# Fitting a minibinder to a bacterial redoxin

An arginine stands at one edge of this binding site, its long, positively charged side chain rising from a helix beside a patch of alanines, leucines and a valine. The target is a bacterial redoxin domain-containing protein, and its partner is a helical minibinder of 70 residues. Every structure and outcome here is computed, and no affinity has been measured.

Target sequence: MNKMMPGTPMPMIEVDTLSGGKMQLGGKGWKFIVVYRGAHCPKCKDYLAKLEVLRAAYAADGIEILVLSADSADRARPFIEDSEWTAEVGVDLSIPQMVELGLYISQPRDEQEAPRPFAEPAHYVVNDDGLVHMLDMSNVPFMRPDPEALLAGIRFHREKGFPIRGRLEA

Starting binder: GSEDEKEEYEDILEYLKENNEEAYEKALKLYEKGASLSDAYLIVLKHEKNGYEALRKILKKFRKRKKKRR

The two are predicted to dock like this:
């Protein structure tokens, strides 16, 4: 199992988007990358709604919010419309890509829950150099970083020049 | 920021002027110094009991106005 380590480059992973384009997770530029569980996740919908409210504030500080899941475009579209999220959405995140990102991957309990394996919640803040500056992963939909607190935290780290933490290998 | 960011900051100032004079004065001082739109958002969230709901309403009005613009 590959552990995602702070201070390493965000992998150059590309996924299709809901609009038919491409989404690149790696590369330079501040990004807040949010992996959500899928259309079967009501708590994910609530979180995306909060992100939509704050998206302009993140953008004003040069931080792009990227949202993606393992769902197909057809499955994601109605869920995203209901969530009020209006920016691009990555779709069809594959199992090899989930492994490369260090994601927890769940087997659906049955076909009614989800049609395919999916990633549990994960959040990455990629800094201007393309390095993972902050991350938060969980295996339940209600354990996620508060977007208000995270924005304030990113601003504080940039202002003070704080180093990337958690890099000691044991 | 952009003209849209400035317009949105001003929408937030208008809301705060009517709803929280202390927060309004803080946000206005920052606006006059050229602060980021994120400063206005964080002030609302810090000082308003239902800050997310307030911002959601402001955003909806802003977007509706943008759609009707030529």
């Amino acid at each position: 199992m590959n552990k995602m380590m702070p201070g390493t480059p965000m992998p150059m992973i590309e996924v299709d988007t809901l609009s038919g384009g491409k989404m690149q997770l790696g590369g330079k530029g501040w990004k807040f990358i949010v992996v959500y569980r899928g259309a079967h996740c009501p708590k994910c919908k609530d979180y995306l709604a909060k992100l939509e409210v704050l998206r302009a504030a993140y953008a004003a500080d040069g931080i792009e919010i990227l949202v993606l899941s393992a769902d197909s475009a057809d499955r994601a579209r109605p869920f995203i419309e209901d969530s009020e999220w209006t920016a691009e959405v990555g779709v069809d995140l594959s199992i090899p890509q989930m492994v490369e990102l260090g994601l927890y991957i769940s087997q659906p309990r049955d076909e009614q829950e989800a049609p395919r394996p999916f990633a549990e919640p994960a959040h990455y803040v990629v800094n201007d150099d393309g390095l993972v500056h902050m991350l938060d992963m969980s295996n339940v939909p209600f354990m996620r970083p508060d977007p208000e607190a995270l924005l304030a935290g990113i601003r504080f780290h940039r202002e003070k020049g704080f180093p990337i933490r958690g890099r000691l290998e044991a | 920021g952009s003209e849209d960011e400035k317009e949105e900051y001003e929408d937030i100032l208008e809301y705060l002027k009517e709803n929280n004079e202390e927060a309004y004065e803080k946000a206005l001082k920052l606006y006059e110094k050229g602060a980021s739109l994120s400063d206005a958002y964080l002030i609302v969230l810090k000082h308003e009991k239902n800050g997310y709901e307030a911002l959601r309403k402001i955003l909806k009005k802003f977007r509706k106005r943008k759609k009707k613009r030529r």

That arginine is the target's R155. The binder's third helix lies across the site, with its fourth alongside. Each variant is built on the best design so far, called the baseline, and compared with it.

## E8M + K26E + I43V

Q: The binder's E8, in helix 1, grazes the target's A56, while its K26 and I43 make no lasting contact. Is E8M + K26E + I43V predicted to outperform the baseline?

A: No, it underperforms. M8 still only grazes A56. The binder's Y41 gains a hydrogen bond to the backbone of target V53, and its K60 pairs with target E84. Meanwhile, binder L42 and L55 stop packing against target L151 and V53, respectively. No single change can be blamed.

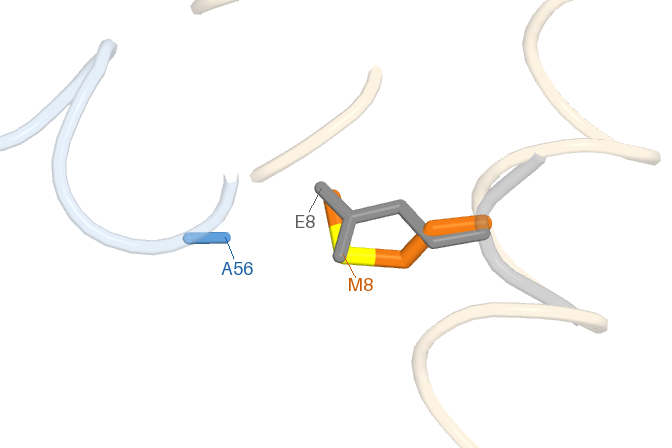
E8M beside target A56, with the old side chain gray, the new one orange and the target blue. Dashes in these pictures mark polar contacts in a single prediction; the discussion ignores those that don't recur across predictions.

## L37F

Q: The binder's L37, in helix 3, rests against the target's A56. How does L37F change predicted affinity?

A: It probably lowers it sharply, and no reliable bound arrangement emerges. Phenylalanine is also hydrophobic, so this spot may depend on leucine's particular shape.

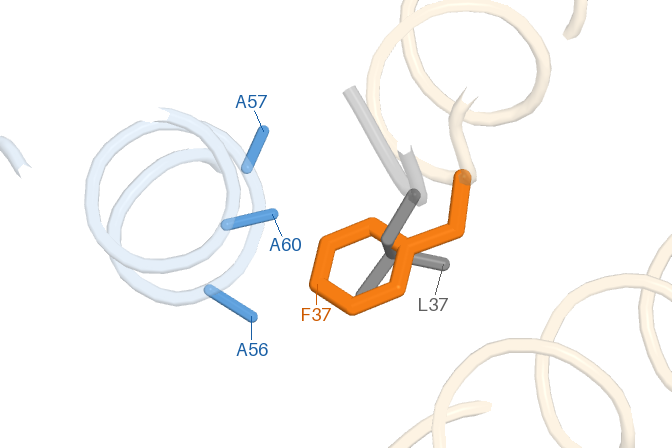
L37F with target A56, A57 and A60.

## S38T

Q: The binder's S38, in helix 3, sits against the target's A57 and hydrogen-bonds to its D61. Is S38T something I'd regret ordering?

A: Probably, since predicted binding gets much worse and the binder's placement becomes uncertain. Threonine keeps the hydroxyl but adds a methyl group, which suggests there is little spare room here.

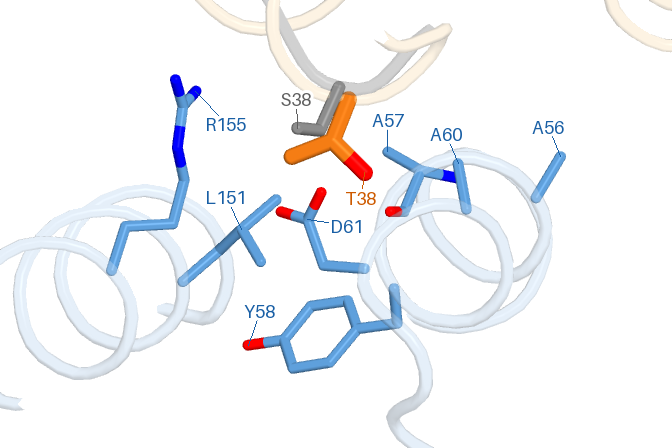
S38T, overlaid on the baseline's pose, with target A56, A57, D61 and R155.

## D39Y + K46Y + R63N

Q: The binder's D39 forms a salt bridge with target R155, and its K46 brushes target E148. Its R63, in helix 4, pairs with target E52 but lies near the like-charged target R55. Any binding benefit from D39Y + K46Y + R63N?

A: None. The combination is a large predicted liability, with no convincing docked structure. Removing the charges behind two salt bridges is a plausible cause, though the changes aren't tested separately.

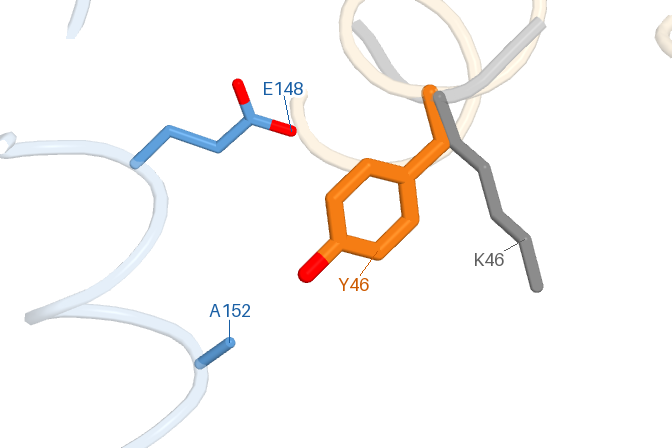
K46Y, overlaid on the baseline's pose, near target E148 and A152.

## E8K + Y41W + L42D

Q: The binder's E8 skims target A56. In helix 3, its Y41 lies against target L54 and A57, and its L42 against target L151, A152 and R155. Does E8K + Y41W + L42D beat the baseline at predicted binding?

A: No, it falls far short, and the complex can't be modelled with confidence. Aspartate puts a charge on a largely nonpolar patch, and tryptophan needs more room than tyrosine. Either could matter, as could the charge reversal at position 8.

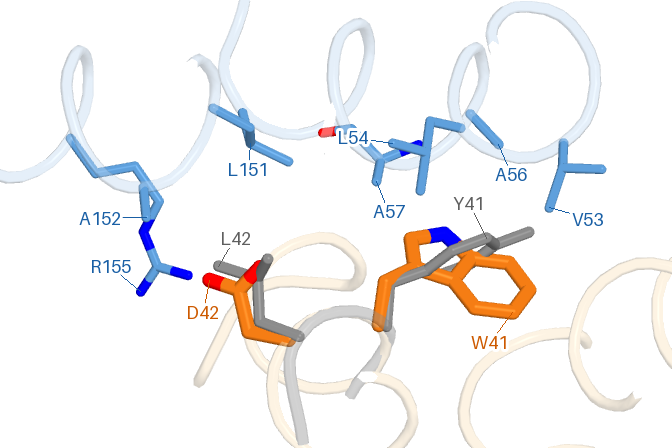
Y41W + L42D, overlaid on the baseline's pose, with target L54, A57, L151, A152 and R155.

## L37A

Q: The binder's L37 covers the target's A56. What does L37A do to expected affinity?

A: It probably lowers it a great deal, leaving no dependable binding geometry. Alanine likely can't reach far enough to cover A56. With both a larger and a smaller side chain faring badly, a close fit looks important.

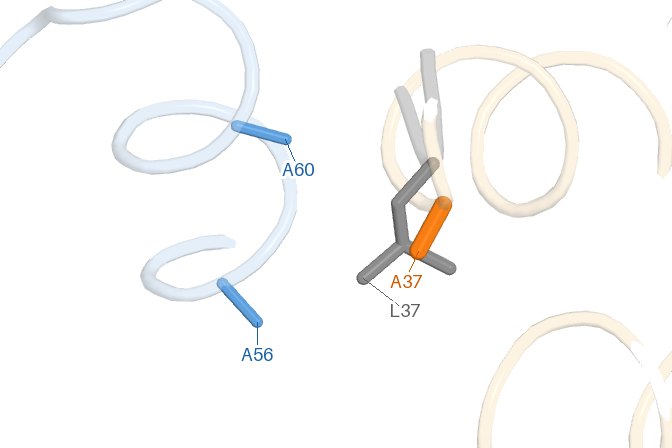
L37A, overlaid on the baseline's pose, with target A56 and A60.

## L42T

Q: The binder's L42 nestles among target L151, A152 and R155. Would I regret ordering L42T?

A: Probably. Predicted binding drops steeply, and the binder finds no clear resting place. This time position 42 changes alone. Threonine, like the earlier aspartate, is shorter and more polar than leucine, so the patch seems to need a substantial hydrophobic side chain.

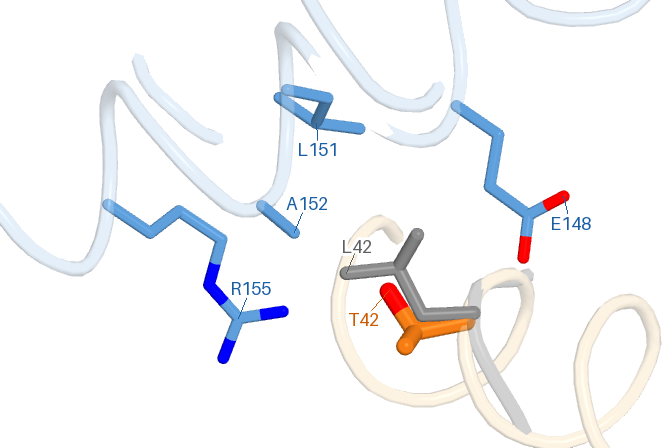
L42T, overlaid on the baseline's pose, with target E148, L151, A152 and R155.

## E5P + L37F + S38A

Q: The binder's E5 leans on target A60, its L37 on target A56, and its S38 on target A57 while bonding to target D61. Any benefit from E5P + L37F + S38A?

A: None. Predicted binding is far worse, with no trustworthy pose. Proline may disturb helix 1 and alanine can't bond to D61, but L37F does severe damage alone, so this says little about the other two.

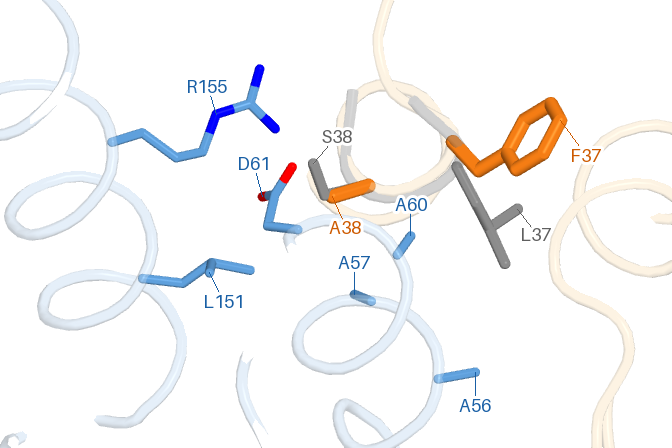
L37F + S38A with target A56, A57, A60 and D61.

## Y52V

Q: The binder's Y52, in helix 4, spreads across target K50, V53 and L54. Is Y52V expected to outperform the baseline?

A: No, it underperforms badly, and how it would dock is unclear. Valine probably can't span the surface that tyrosine's broad ring covers.

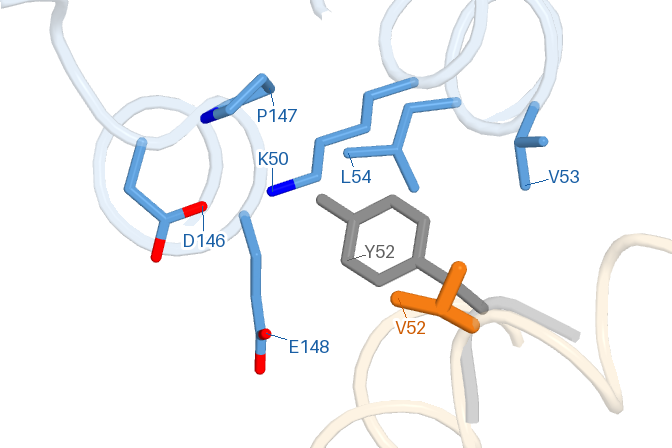
Y52V, overlaid on the baseline's pose, with target K50, V53, L54 and E148.

## E8L

Q: The binder's E8 makes only glancing contact with target A56. How does E8L shift predicted affinity?

A: It probably raises it, and E8L joins the baseline. L8 still hardly reaches A56. Binder Y41 gains a hydrogen bond to the backbone of target V53, while binder L42 and L55 lose their packing against target L151 and V53, respectively.

Those same shifts appear in the weaker variant containing E8M, so the contacts don't explain the gain. Leucine favors helices and may help steady the binder, but that is a guess.

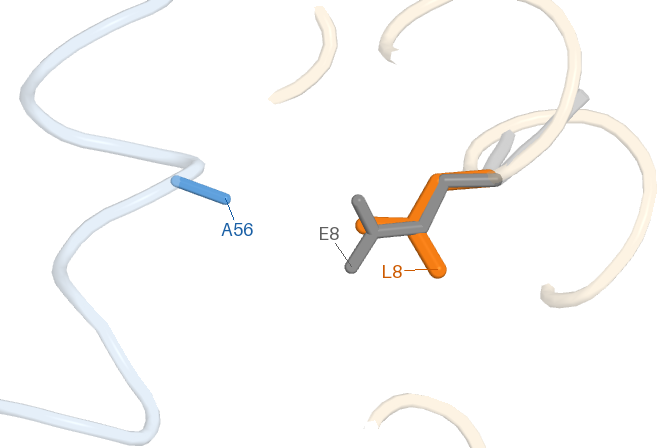
E8L beside target A56.

## A35G

Q: The binder's A35 sits in the loop before helix 3, without lasting target contact. Is A35G an order I'd regret?

A: Not really, as predicted binding is about the same. G35 doesn't engage the target either, and the loop apparently tolerates the extra flexibility. The baseline keeps A35.

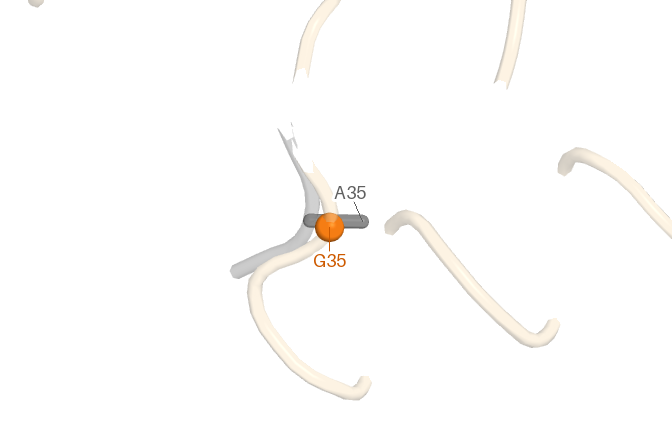
A35G, with no target residue close enough to draw.

## L37F on the E8L baseline

Q: The binder's L37 still rests on target A56, which L8 now also skims. Any binding benefit from L37F in this setting?

A: None. It is again a large predicted liability with no settled pose. The apparent need for leucine's shape holds in both backgrounds.

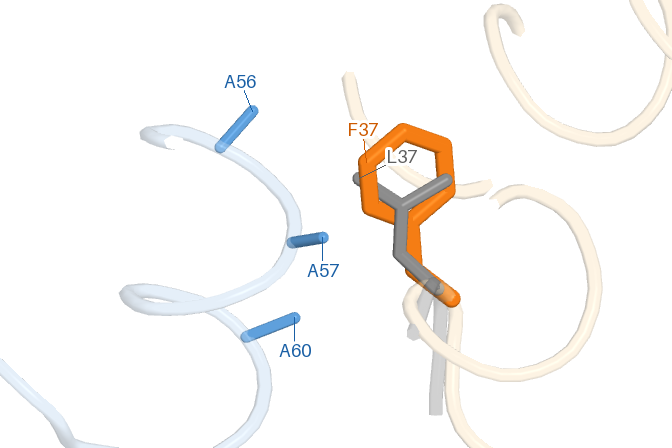
L37F with target A56, A57 and A60.

## L37K + S38Q + L45N

Q: Along helix 3, binder L37 meets target A56, binder S38 meets target A57 and D61, and binder L45 meets target E148. Does L37K + S38Q + L45N outperform the baseline in the prediction?

A: No, it does far worse, and no credible complex forms. Two leucines turn polar and a small serine becomes bulky. Any of these could spoil the helix's fit.

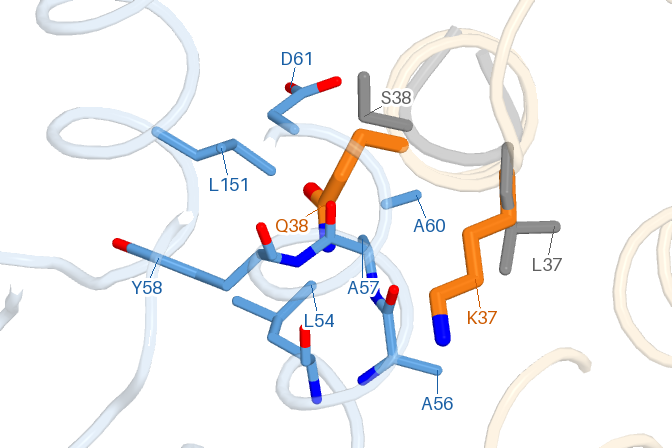
L37K + S38Q, overlaid on the baseline's pose, with target A56, A57, A60 and D61.

## L55A

Q: The binder's L55, in helix 4, now only brushes target V53. How does L55A affect modelled affinity?

A: It probably lowers it sharply. The binder's A55 still brushes V53, but the interface rearranges. Binder Y41 loses its hydrogen bond to the V53 backbone, binder L45 gains contact with target L54, and binder Y52 bonds to target D146 and the backbone of target E148.

The new contacts evidently don't compensate. L55 may matter mainly for holding the binder's own helices in position.

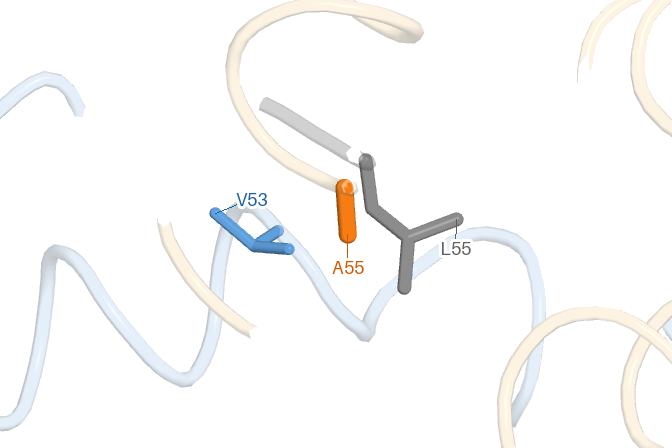
L55A beside target V53.

## L28K + L45F + A54I

Q: The binder's L45 packs against target E148. Its L28, in helix 2, and A54, in helix 4, have no lasting target contact. Would I regret ordering L28K + L45F + A54I?

A: No, predicted binding improves, and all three changes enter the baseline. Binder F45 keeps the E148 contact and also reaches target L54. Binder Y52 now packs against and hydrogen-bonds to E148, and binder K60 forms a salt bridge with target E84.

The larger ring plausibly fills space between the target's helices. Binder K28 and I54 stay clear of the target but could help through the fold, so the credit belongs to the set.

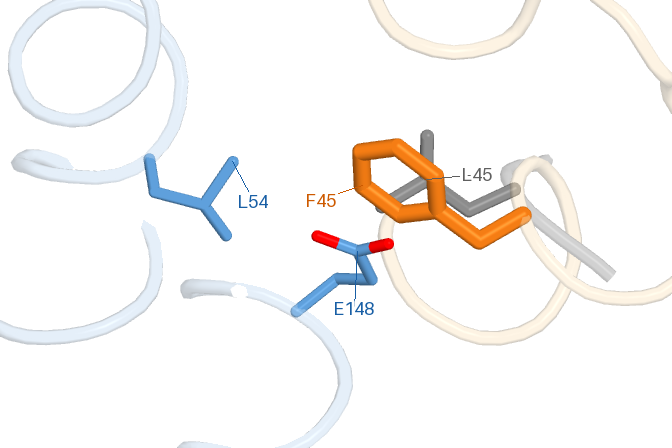
L45F with target L54 and E148.

## L37R

Q: In the updated baseline, binder L37 still sits on target A56. Any benefit from L37R?

A: None. The predicted loss is large, and the binding mode becomes uncertain. Arginine brings length and charge to a small nonpolar surface. As with the other replacements here, the likely problem is losing leucine's snug hydrophobic fit.

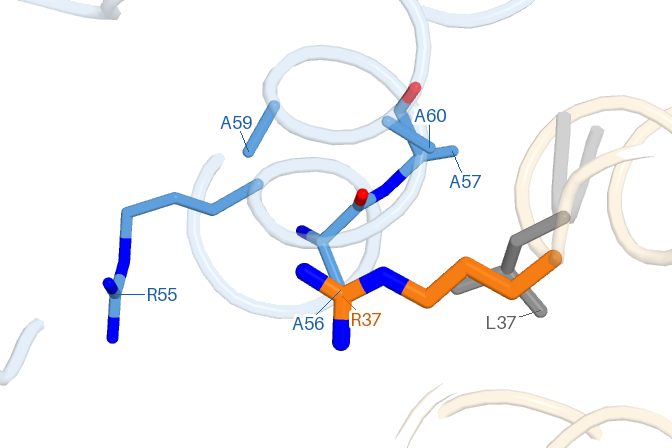
L37R, overlaid on the baseline's pose, with target R55, A56, A57, A59 and A60.

## L59F

Q: The binder's L59, in helix 4, lightly touches target E52 and V53. Is L59F predicted to outperform the baseline?

A: No, it underperforms. Binder F59 grazes only E52, so the extra bulk buys no new packing. Such faint contacts don't clearly account for the decline, and the baseline keeps L59.

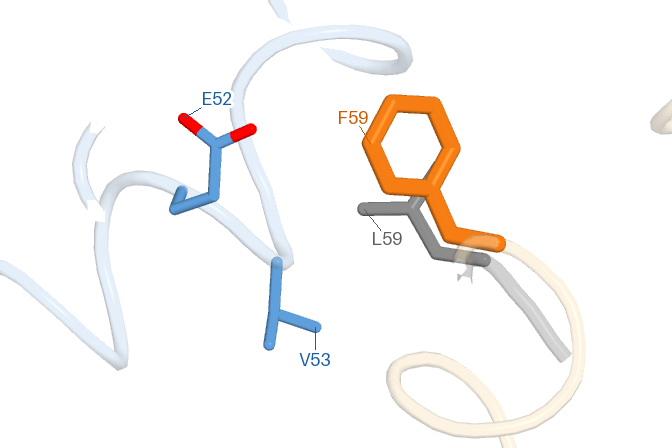
L59F with target E52 and V53.

## What this target wants

The best design carries E8L + L28K + L45F + A54I. It is predicted to bind far better than the starting design, with a confidently modelled interface.

Final binder: GSEDEKELYEDILEYLKENNEEAYEKAKKLYEKGASLSDAYLIVFKHEKNGYEILRKILKKFRKRKKKRR

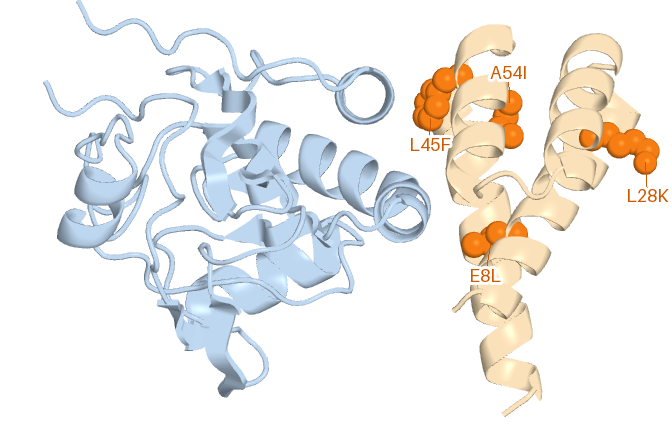
The final complex, with the target pale blue, the binder pale orange and the changed side chains as orange spheres.

The predictions favor a closely fitted, mostly hydrophobic face on binder helix 3. That means leucine at 37 over target A56, a small serine at 38 bonding to target D61 and R155, and leucine at 42 against target A152 and R155.

Aromatic rings cover the rest of the patch. Binder Y41 lies on target V53, L54 and A57 and bonds to the V53 backbone. Binder F45 bridges target L54 and E148, and binder Y52 spans target K50, V53, L54 and E148. Of these, only Y52 is changed alone, so its case is the firmest.

Around the rim, the model pairs binder D39 with target R155, binder R56 and K60 with target E84, and binder R63 with target E52. Binder S36 adds a hydrogen bond to target D61. The individual worth of these contacts is untested.

Away from the main contacts, the predictions favor leucines at binder positions 8, 55 and 59, although each hardly touches the target. They argue against replacing the binder's L37, enlarging its S38, making its L42 short and polar, or shrinking its Y52 or L55.